The target was an oxidoreductase from Pseudomonadota.

Target sequence: MEGKVAIVTGSATGVGAATAVLLAKKGCNVVINYTRSEEEAISTSKLVEEQNVECIVVKANVAIDQECKAMVQAAIDKWGRIDYLVNNAGKTKFNPFQNLEDYLLKIF

Starting binder sequence: MEIDVKVVVKYPSPEEPAEKIVKFIDATDEIEISVGEDEDKPDTYYVSAKVENEEIAEEFKKILS

The predicted pose of the binder on its target:
């Protein structure tokens, strides 16, 4: 995964944070995403950076199309690519990341 | 054609499903994976993907189960 870029939604804590750190150990640059848990997102970003990769922390509610677009654009602005999306929405009846998928298809 | 794959798995900590998710991505270069934690059962995880073919679907089940 060296030099790849991954977006992990809801990655401040839990399985999202664990996934982000493990992707970083494989050489992925990572977007950390949170809605409310800023301190935890920053802590996770430090763990990611300890793996000698780059990281950005983005506050975004992925149910909101414009916030998804802004997060994707931040990754493109920094690295020029997005290779992986790990959707960590918790319990949901819907795929709250549909807008992010559609935006990624447009870029690729 | 895409194939929908989904597993429900139980692990004592979030690091275990994370390890399997990353192993699957590394092995297959799969672009999108979805994971959810059960609200009422914190050891239970829902992992899903839409994959291109049956070979990748079998790899998903092998790694995640």
């Amino acid at each position: 995964m060296e030099g790849k870029v991954a977006i992990v939604t809801g990655s401040a804590t839990g399985v999202g944070a664990a996934t982000a750190v493990l992707l970083a150990k494989k050489g992925c640059n990572v977007v950390i995403n949170y809605t409310r848990s800023e301190e935890e997102a920053i802590s996770t970003s430090k763990l990611v950076e300890e793996q000698n990769v780059e990281c950005i922390v983005v506050k975004a509610n992925v149910a909101i199309d414009q916030e998804c677009k802004a997060m994707v654009q931040a990754a493109i602005d920094k690295w020029g690519r997005i290779d992986y999306l790990v959707n960590n929405a918790g319990k949901t009846k819907f795929n709250p990341f549909q807008n992010l998928e559609d935006y990624l298809l447009k870029i690729f | 054609m895409e194939i929908d794959v989904k597993v429900v798995v139980k692990y004592p900590s979030p690091e275990e499903p994370a390890e399997k998710i990353v192993k699957f991505i590394d092995a297959t270069d799969e672009i999108e994976i979805s994971v959810g934690e059960d609200e009422d059962k914190p050891d239970t995880y829902y992992v899903s993907a839409k994959v291109e073919n049956e070979e990748i679907a079998e790899e998903f089940k092998k790694i995640l189960s």

Every structure and outcome described here was predicted by computation, and none was measured in a laboratory.

## Mutant 1: A18S, I33V, E37K

In the binder's first helix, Ala18 lay against target Ala18 and Thr19. In its second strand, Ile33 paired through the backbone with target Leu85 and Asn87, while Glu37 touched target Val15 and hydrogen-bonded to its backbone. The mutant ranked about level with the starting design, which remained the parent sequence.

Ser18 added hydrogen bonds to target Thr19 and the Val15 backbone, and Val33 preserved the pairing. Lys37 found no steady partner, and binder Pro14 and Pro17 lost their packing, so gains and losses may have cancelled.

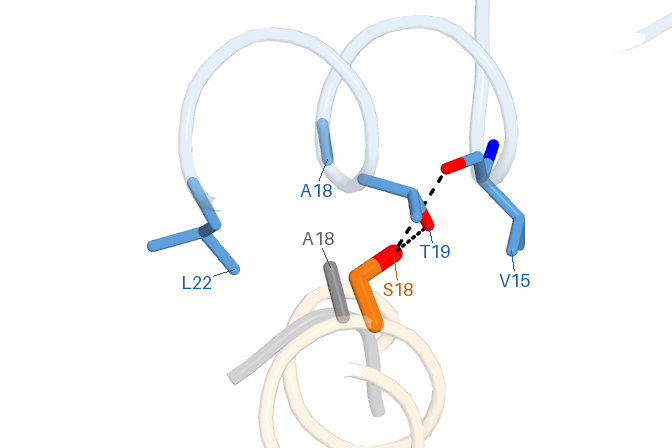
A18S beside target Val15, Ala18, Thr19 and Leu22, with the old side chain gray, the new one orange and target residues blue. Only one of the repeated predictions is pictured each time, with dashes for its possible hydrogen bonds; the text counts only contacts that most of the models share.

## Mutant 2: V7A, I31L

Binder Val7, in the first strand, had no steady target contact, whereas Ile31, in the second, formed a backbone hydrogen bond with target Leu85. Predicted affinity was essentially unchanged, and neither edit was kept.

Leu31 retained the bond and reached target Phe108. Strand pairing uses main-chain atoms, which probably made a similar side chain easy to accept.

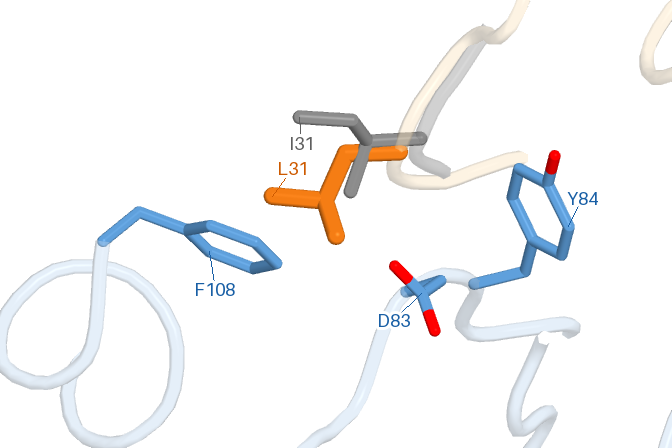
I31L with target Asp83, Tyr84 and Phe108.

## Mutant 3: V22T, V35R

The binder's helical Val22 sat against target Leu22, Leu23 and Lys26. Its strand residue Val35 touched target Val15 and Asn88 and paired with the Asn87 backbone. The modelled interface deteriorated sharply, and the mutant was discarded.

No reliable binding arrangement emerged. A hydroxyl in a greasy patch or a long, charged arginine in place of a compact valine could each have been responsible.

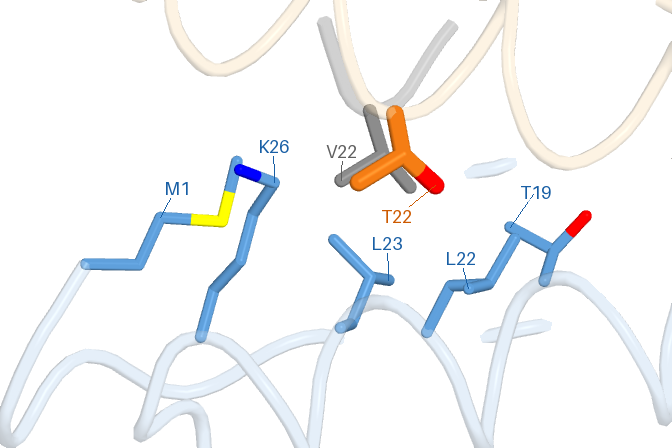
V22T with target Thr19, Leu22, Leu23 and Lys26.

## Mutant 4: P17I, G36A

Pro17 of the binder helix rested on target Val15, and Gly36 of the second strand only grazed target Gly90. This mutant outperformed the parent sequence in silico and replaced it.

The binder shifted position. Ile17 still met target Val15, Ala36 reached target Phe94, and Glu37 moved from target Val15 to Lys91. Replacing proline in a helix and glycine in a strand may have steadied both elements, although neither edit was tested alone.

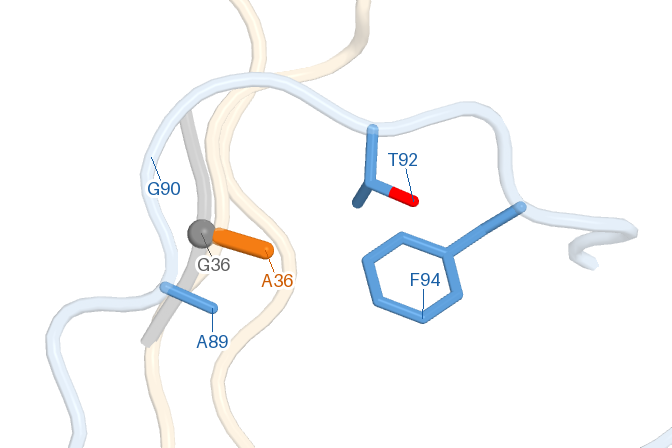
G36A with target Ala89, Gly90, Thr92 and Phe94, the old binder overlaid on the new pose.

## Mutant 5: E15M, D40E

Binder Glu15, in the helix, brushed target Ala18 and Leu22, while the loop residue Asp40 had no stable partner. The ranking hardly moved, so the parent sequence stood.

Met15 packed against both nonpolar residues, and Glu40 just reached target Lys93. The extra packing brought no evident advantage.

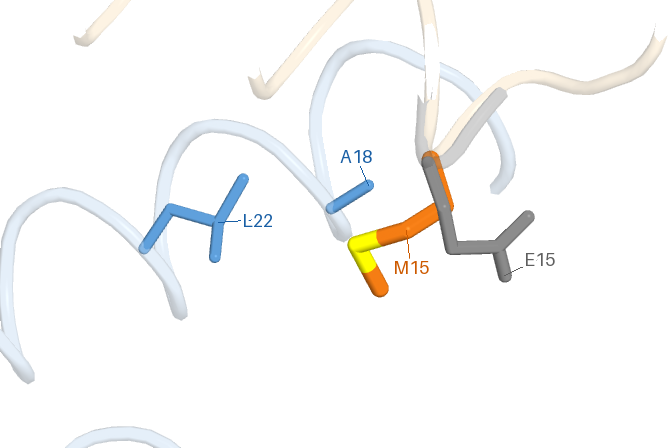
E15M with target Ala18 and Leu22, the old binder overlaid on the new pose.

## Mutant 6: K6N, I31V

Lys6, in the binder's first strand, made no lasting contact, and Ile31 paired with target Leu85. The modelled interface held steady, and the edits were left behind.

Asn6 touched target Phe97. Val31, like leucine earlier, kept the pairing and touched target Phe108, again suggesting tolerance for different aliphatic side chains here.

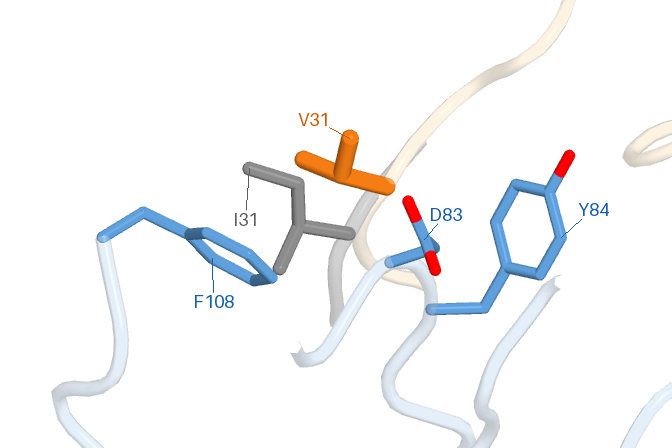
I31V with target Asp83, Tyr84 and Phe108.

## Mutant 7: I3M, V22I

Binder Ile3, in the first strand, had no regular target contact; Val22 occupied the patch formed by target Leu22, Leu23 and Lys26. Predicted affinity fell, and the parent sequence was retained.

Ile22 touched the same residues, but binder Asp26 stopped packing against target Lys26. The extra carbon may have crowded a snug site, though Met3, still without a partner, could have affected the binder's fold.

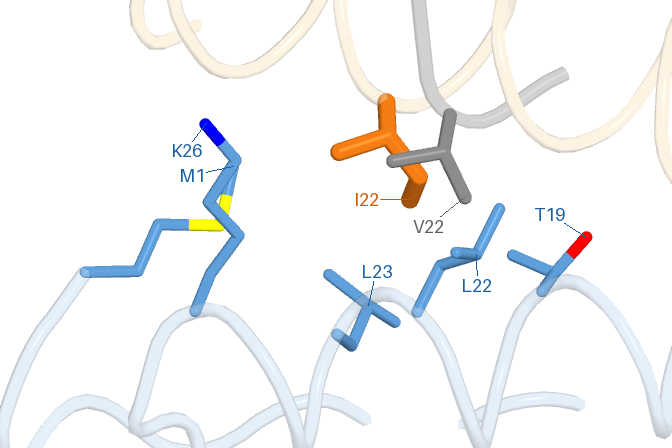
V22I with target Thr19, Leu22, Leu23 and Lys26.

## Mutant 8: P14D, T28L, S34D

In the binder, helical Pro14 lay on target Gly14 and Val15, loop residue Thr28 had no steady contact, and strand residue Ser34 skimmed target Asn87. The mutant ranked higher and became the parent sequence.

Asp14 kept the proline's contacts, Asp34 hydrogen-bonded to target Asn87, and the Leu28 backbone bonded to target Tyr84. Binder Asp29 gave up Tyr84 but gained a backbone hydrogen bond to target Lys4, while Ile31 added pairing with target Asp83. This longer polar seam plausibly helped, but no single edit could be credited.

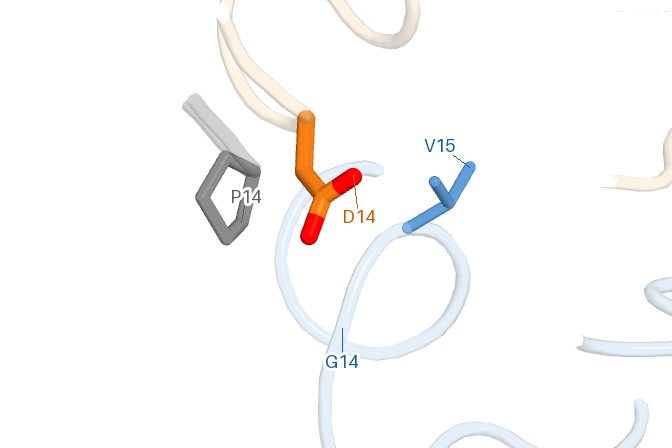
P14D with target Gly14 and Val15.

## Mutant 9: E15L, D43G

Binder Glu15 still only skirted target Ala18 and Leu22, and Asp43, in a loop, had no settled contact. Predicted affinity rose, and both edits were carried forward.

Leu15 packed on target Leu22. Gly43 made no contact itself, but binder Ala36 and Asp38 now lay on target Phe94, and Glu39 on Lys91. Since methionine at position 15 had added packing without evident benefit, a more accommodating loop may have mattered as much as the leucine.

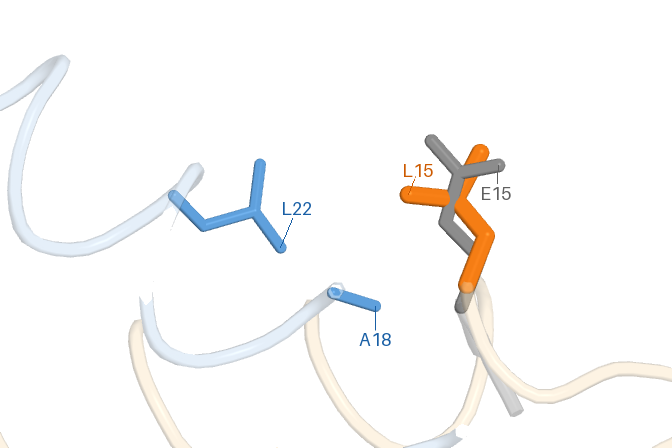
E15L with target Ala18 and Leu22.

## Mutant 10: E19Y, E32M

Glu19 of the binder helix leaned on target Leu22. Glu32, in the second strand, touched target Leu85 and Phe108 and hydrogen-bonded to Asn87. The pair underperformed in silico and was dropped.

Tyr19 scarcely reached target Leu22. Met32 spread across target Leu85, Glu101, Leu104, Leu105 and Phe108 but lost the hydrogen bond. Broader nonpolar contact apparently did not make up for the losses at these positions.

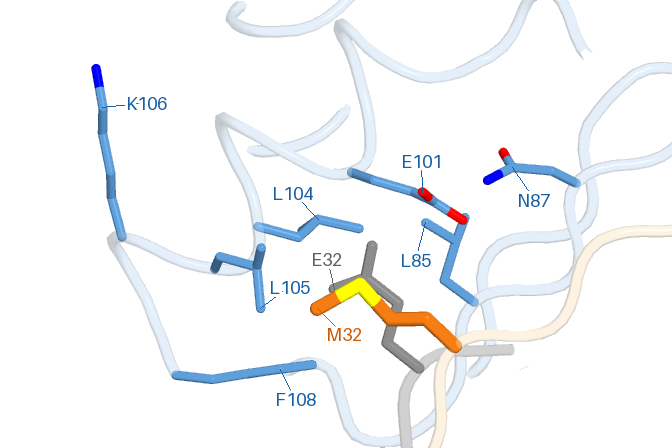
E32M with target Leu85, Asn87, Glu101, Leu104, Leu105 and Phe108.

## Mutant 11: V22H, D38I

Binder Val22 nestled against target Leu22, Leu23 and Lys26, and Asp38, late in the second strand, rested on target Phe94. The mutant ranked far lower and was not kept.

His22 additionally reached target Met1, but the salt bridge from binder Asp26 to target Lys26 disappeared. Ile38 only grazed target Thr92 and Phe94. A bulky, polar ring probably fitted the valine's site poorly, consistent with the threonine and isoleucine mutants, though each carried another edit.

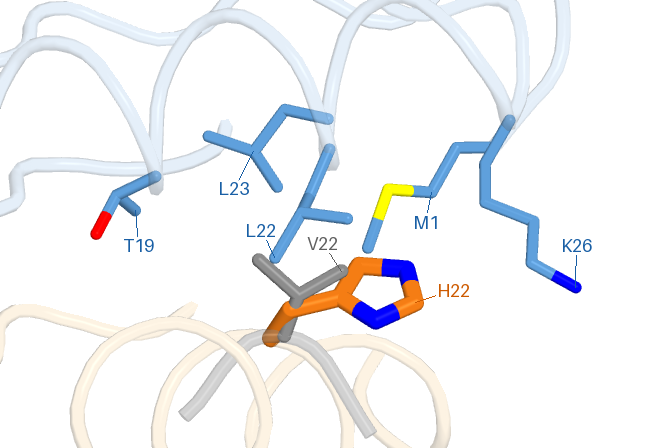
V22H with target Met1, Leu22, Leu23 and Lys26.

## Mutant 12: I21L, I31L, K50S

In the binder, helical Ile21 lightly touched target Thr19, Ile31 paired with target Asp83 and Leu85, and Lys50 of the third strand had no steady partner. Predicted affinity stayed about the same, as did the parent sequence.

Leu21 remained marginal, Leu31 preserved the pairing, and Ser50 made no contact. Binder Ala36 and Asp38 left target Phe94, suggesting that those contacts were dispensable or offset by new ones elsewhere.

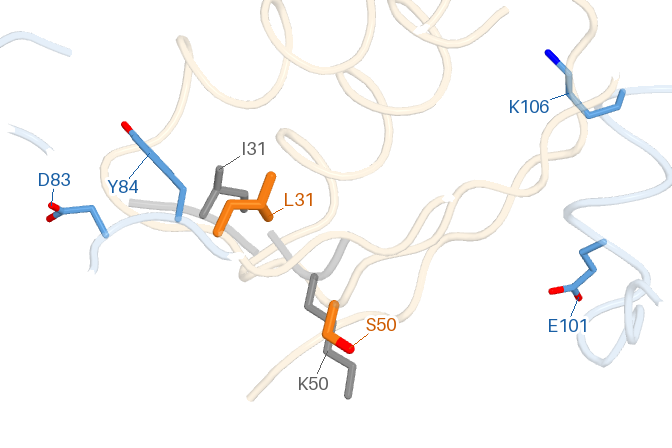
I31L and K50S with target Asp83, Tyr84, Glu101 and Lys106.

## Mutant 13: I21L, E58N

Binder Ile21, at the fringe of target Thr19, was changed along with Glu58, which lay in the second helix without a steady contact. The mutant performed on a par with the parent sequence and was not adopted.

Leu21 again just brushed target Val15 and Thr19, and Asn58 gained no partner. Both positions seemed peripheral to recognition.

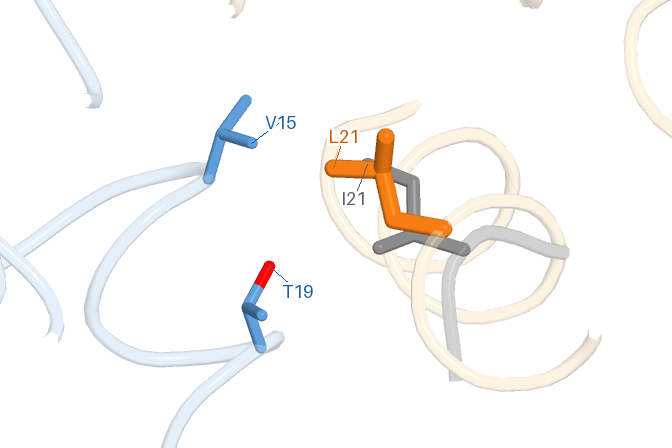
I21L with target Val15 and Thr19.

## Mutant 14: V35A, E39D

Binder Val35 paired with target Asn87 and Ala89 and packed on Asn88. Glu39, in the following loop, lay along target Lys91, Thr92 and Lys93, with a backbone bond to Thr92. Predicted affinity fell steeply, and the edits were rejected.

Ala35 retained only the Asn87 pairing, and Asp39 only the Lys91 contact. Between them, binder Glu37 lost its backbone bonds to target Gly90 and Thr92. Shortening both side chains appeared to loosen this end of the seam.

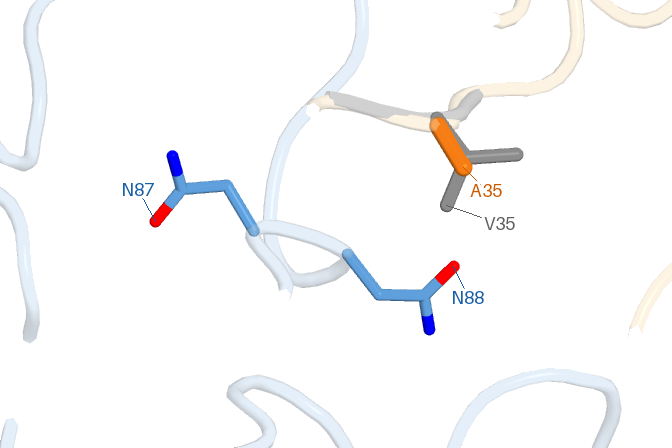
V35A with target Asn87 and Asn88, the old binder overlaid on the new pose.

## Mutant 15: V35E, E39D

The same binder residues were edited: Val35, alongside target Asn87 to Ala89, and Glu39, alongside target Lys91 to Lys93. The mutant ranked lower, leaving the parent sequence in place.

Glu35 touched target Val15 and paired with Asn87 but lost Asn88 and Ala89, while Asp39 had no stable contact. With Asp39 common to both mutants, glutamate seemed less costly than alanine at position 35, perhaps because it offered more packing surface.

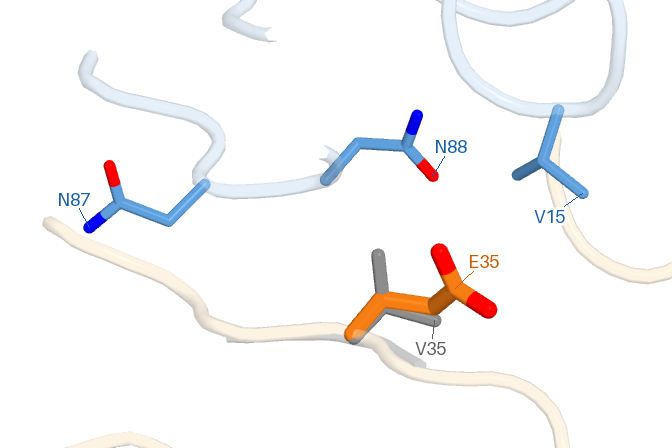
V35E with target Val15, Asn87 and Asn88, the old binder overlaid on the new pose.

## Mutant 16: I31L, Y45F

Binder Ile31 paired with target Asp83 and Leu85, and Tyr45, in the third strand, lay against target Val15. In silico the mutant underperformed by a wide margin, and it was set aside.

Both new residues kept those contacts, although binder Glu32 came near the like-charged target Glu101. Because I31L had been tolerated before, suspicion fell on the missing tyrosine hydroxyl, but the contacts did not reveal its role.

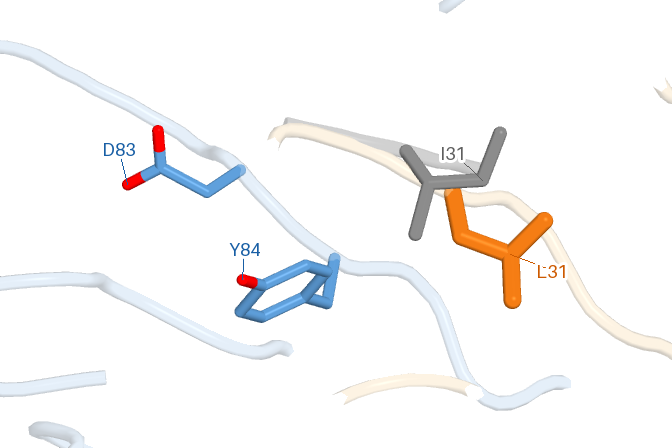
I31L with target Asp83 and Tyr84.

## Mutant 17: D29N, E30L

In the loop before the binder's second strand, Asp29 held target Lys4 through a salt bridge and a backbone hydrogen bond, and Glu30 touched target Asp83. The modelled interface deteriorated markedly, so neither edit survived.

Both replacements merely grazed target Tyr84. The backbone bonds from binder Leu28 to target Tyr84 and from Ile31 to target Asp83 also vanished. Removing the charges probably unseated the loop.

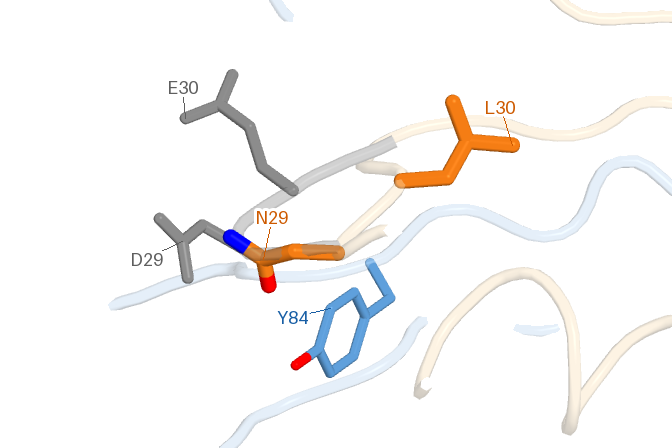
D29N and E30L with target Tyr84, the old binder overlaid on the new pose.

## Mutant 18: A18V, A36V

The binder's helical Ala18 fitted against target Ala18 and Thr19, and its strand residue Ala36 against target Phe94. Predicted affinity declined, and the parent sequence was kept.

Val18 also reached target Val15 and Leu22, but binder Leu15 and Glu19 lost target Leu22, and Asp14 lost target Gly14. Val36 traded target Phe94 for Ala89, Lys91 and Thr92. Serine had been tolerated at position 18, so the branched valine may have wedged the helices apart.

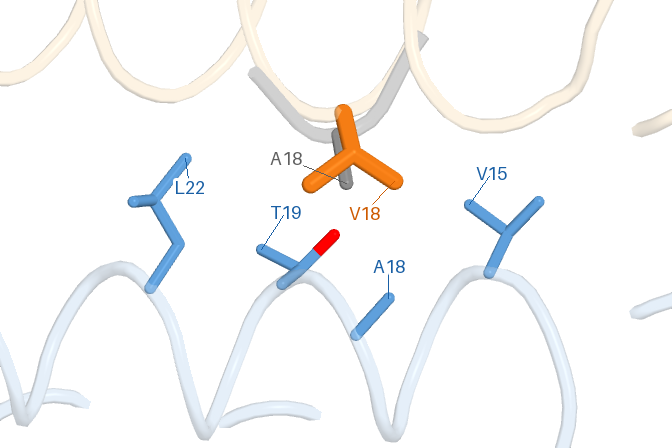
A18V with target Val15, Ala18, Thr19 and Leu22.

## Mutant 19: E30I, E39N

These loop glutamates flanked the binder's second strand, Glu30 touching target Asp83 and Glu39 lying along target Lys91 to Lys93. The mutant ranked much lower and was discarded.

The binder shifted, leaving Ile30 barely on target Tyr84 and Asn39 without a steady partner. Binder Leu28 and Asp29 lost their backbone bonds to the target. As with the earlier substitutions at these positions, the ends of the seam seemed to loosen.

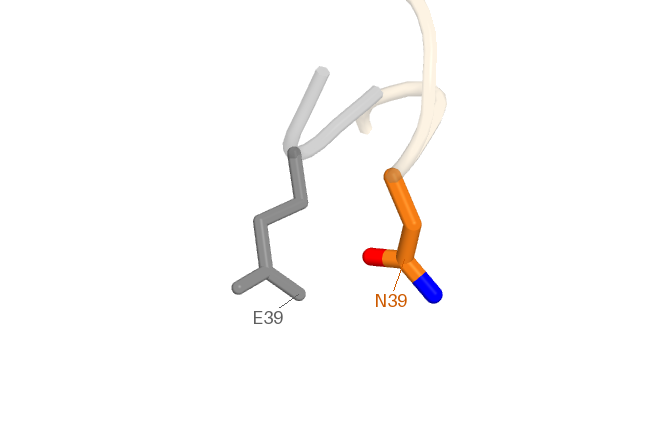
E39N, with the old binder overlaid on the new pose and no target residue near enough to be drawn.

## The resulting design

Mutant 9 was the best overall, carrying P14D, E15L, P17I, T28L, S34D, G36A and D43G. It ranked far higher than the starting design, and its interface was predicted with confidence.

Final binder sequence: MEIDVKVVVKYPSDLEIAEKIVKFIDALDEIEIDVAEDEDKPGTYYVSAKVENEEIAEEFKKILS

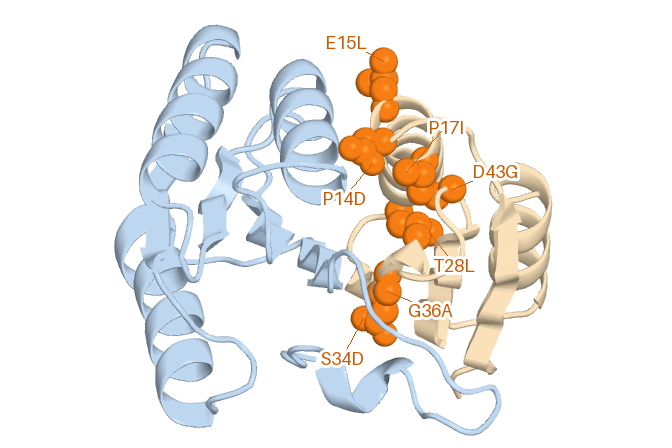
The whole final complex, with the target pale blue, the binder pale orange and side chains that differ from the start as orange spheres.

The predictions favored a binder that laid a helix on target residues 14 to 26 and ran a strand along target residues 83 to 92. Because edits came in groups, preferences at individual positions remained inferences.

In the binder helix, they favored a small residue at 18, valine at 22, nonpolar side chains at 15 and 17, and Asp26 opposite target Lys26. Along the strand, backbone pairing ran through positions 31, 33, 35 and 37. Position 31 accepted several aliphatic residues, whereas 35 did best as valine and 36 as alanine. Glu32 and Asp34 supplied hydrogen bonds to target Asn87. At the ends, the preferred residues were Asp29 facing target Lys4, Glu30 beside it, and Glu39 along the target's lysine-bearing loop, with Tyr45 retained near target Val15.

The changes to avoid, on these predictions, were added bulk at 18 or 22, polarity at 22, replacing Val35, and shortening or neutralizing the acidic residues flanking the strand. Extra nonpolar contact tended not to pay when existing hydrogen bonds or neighboring packing were lost.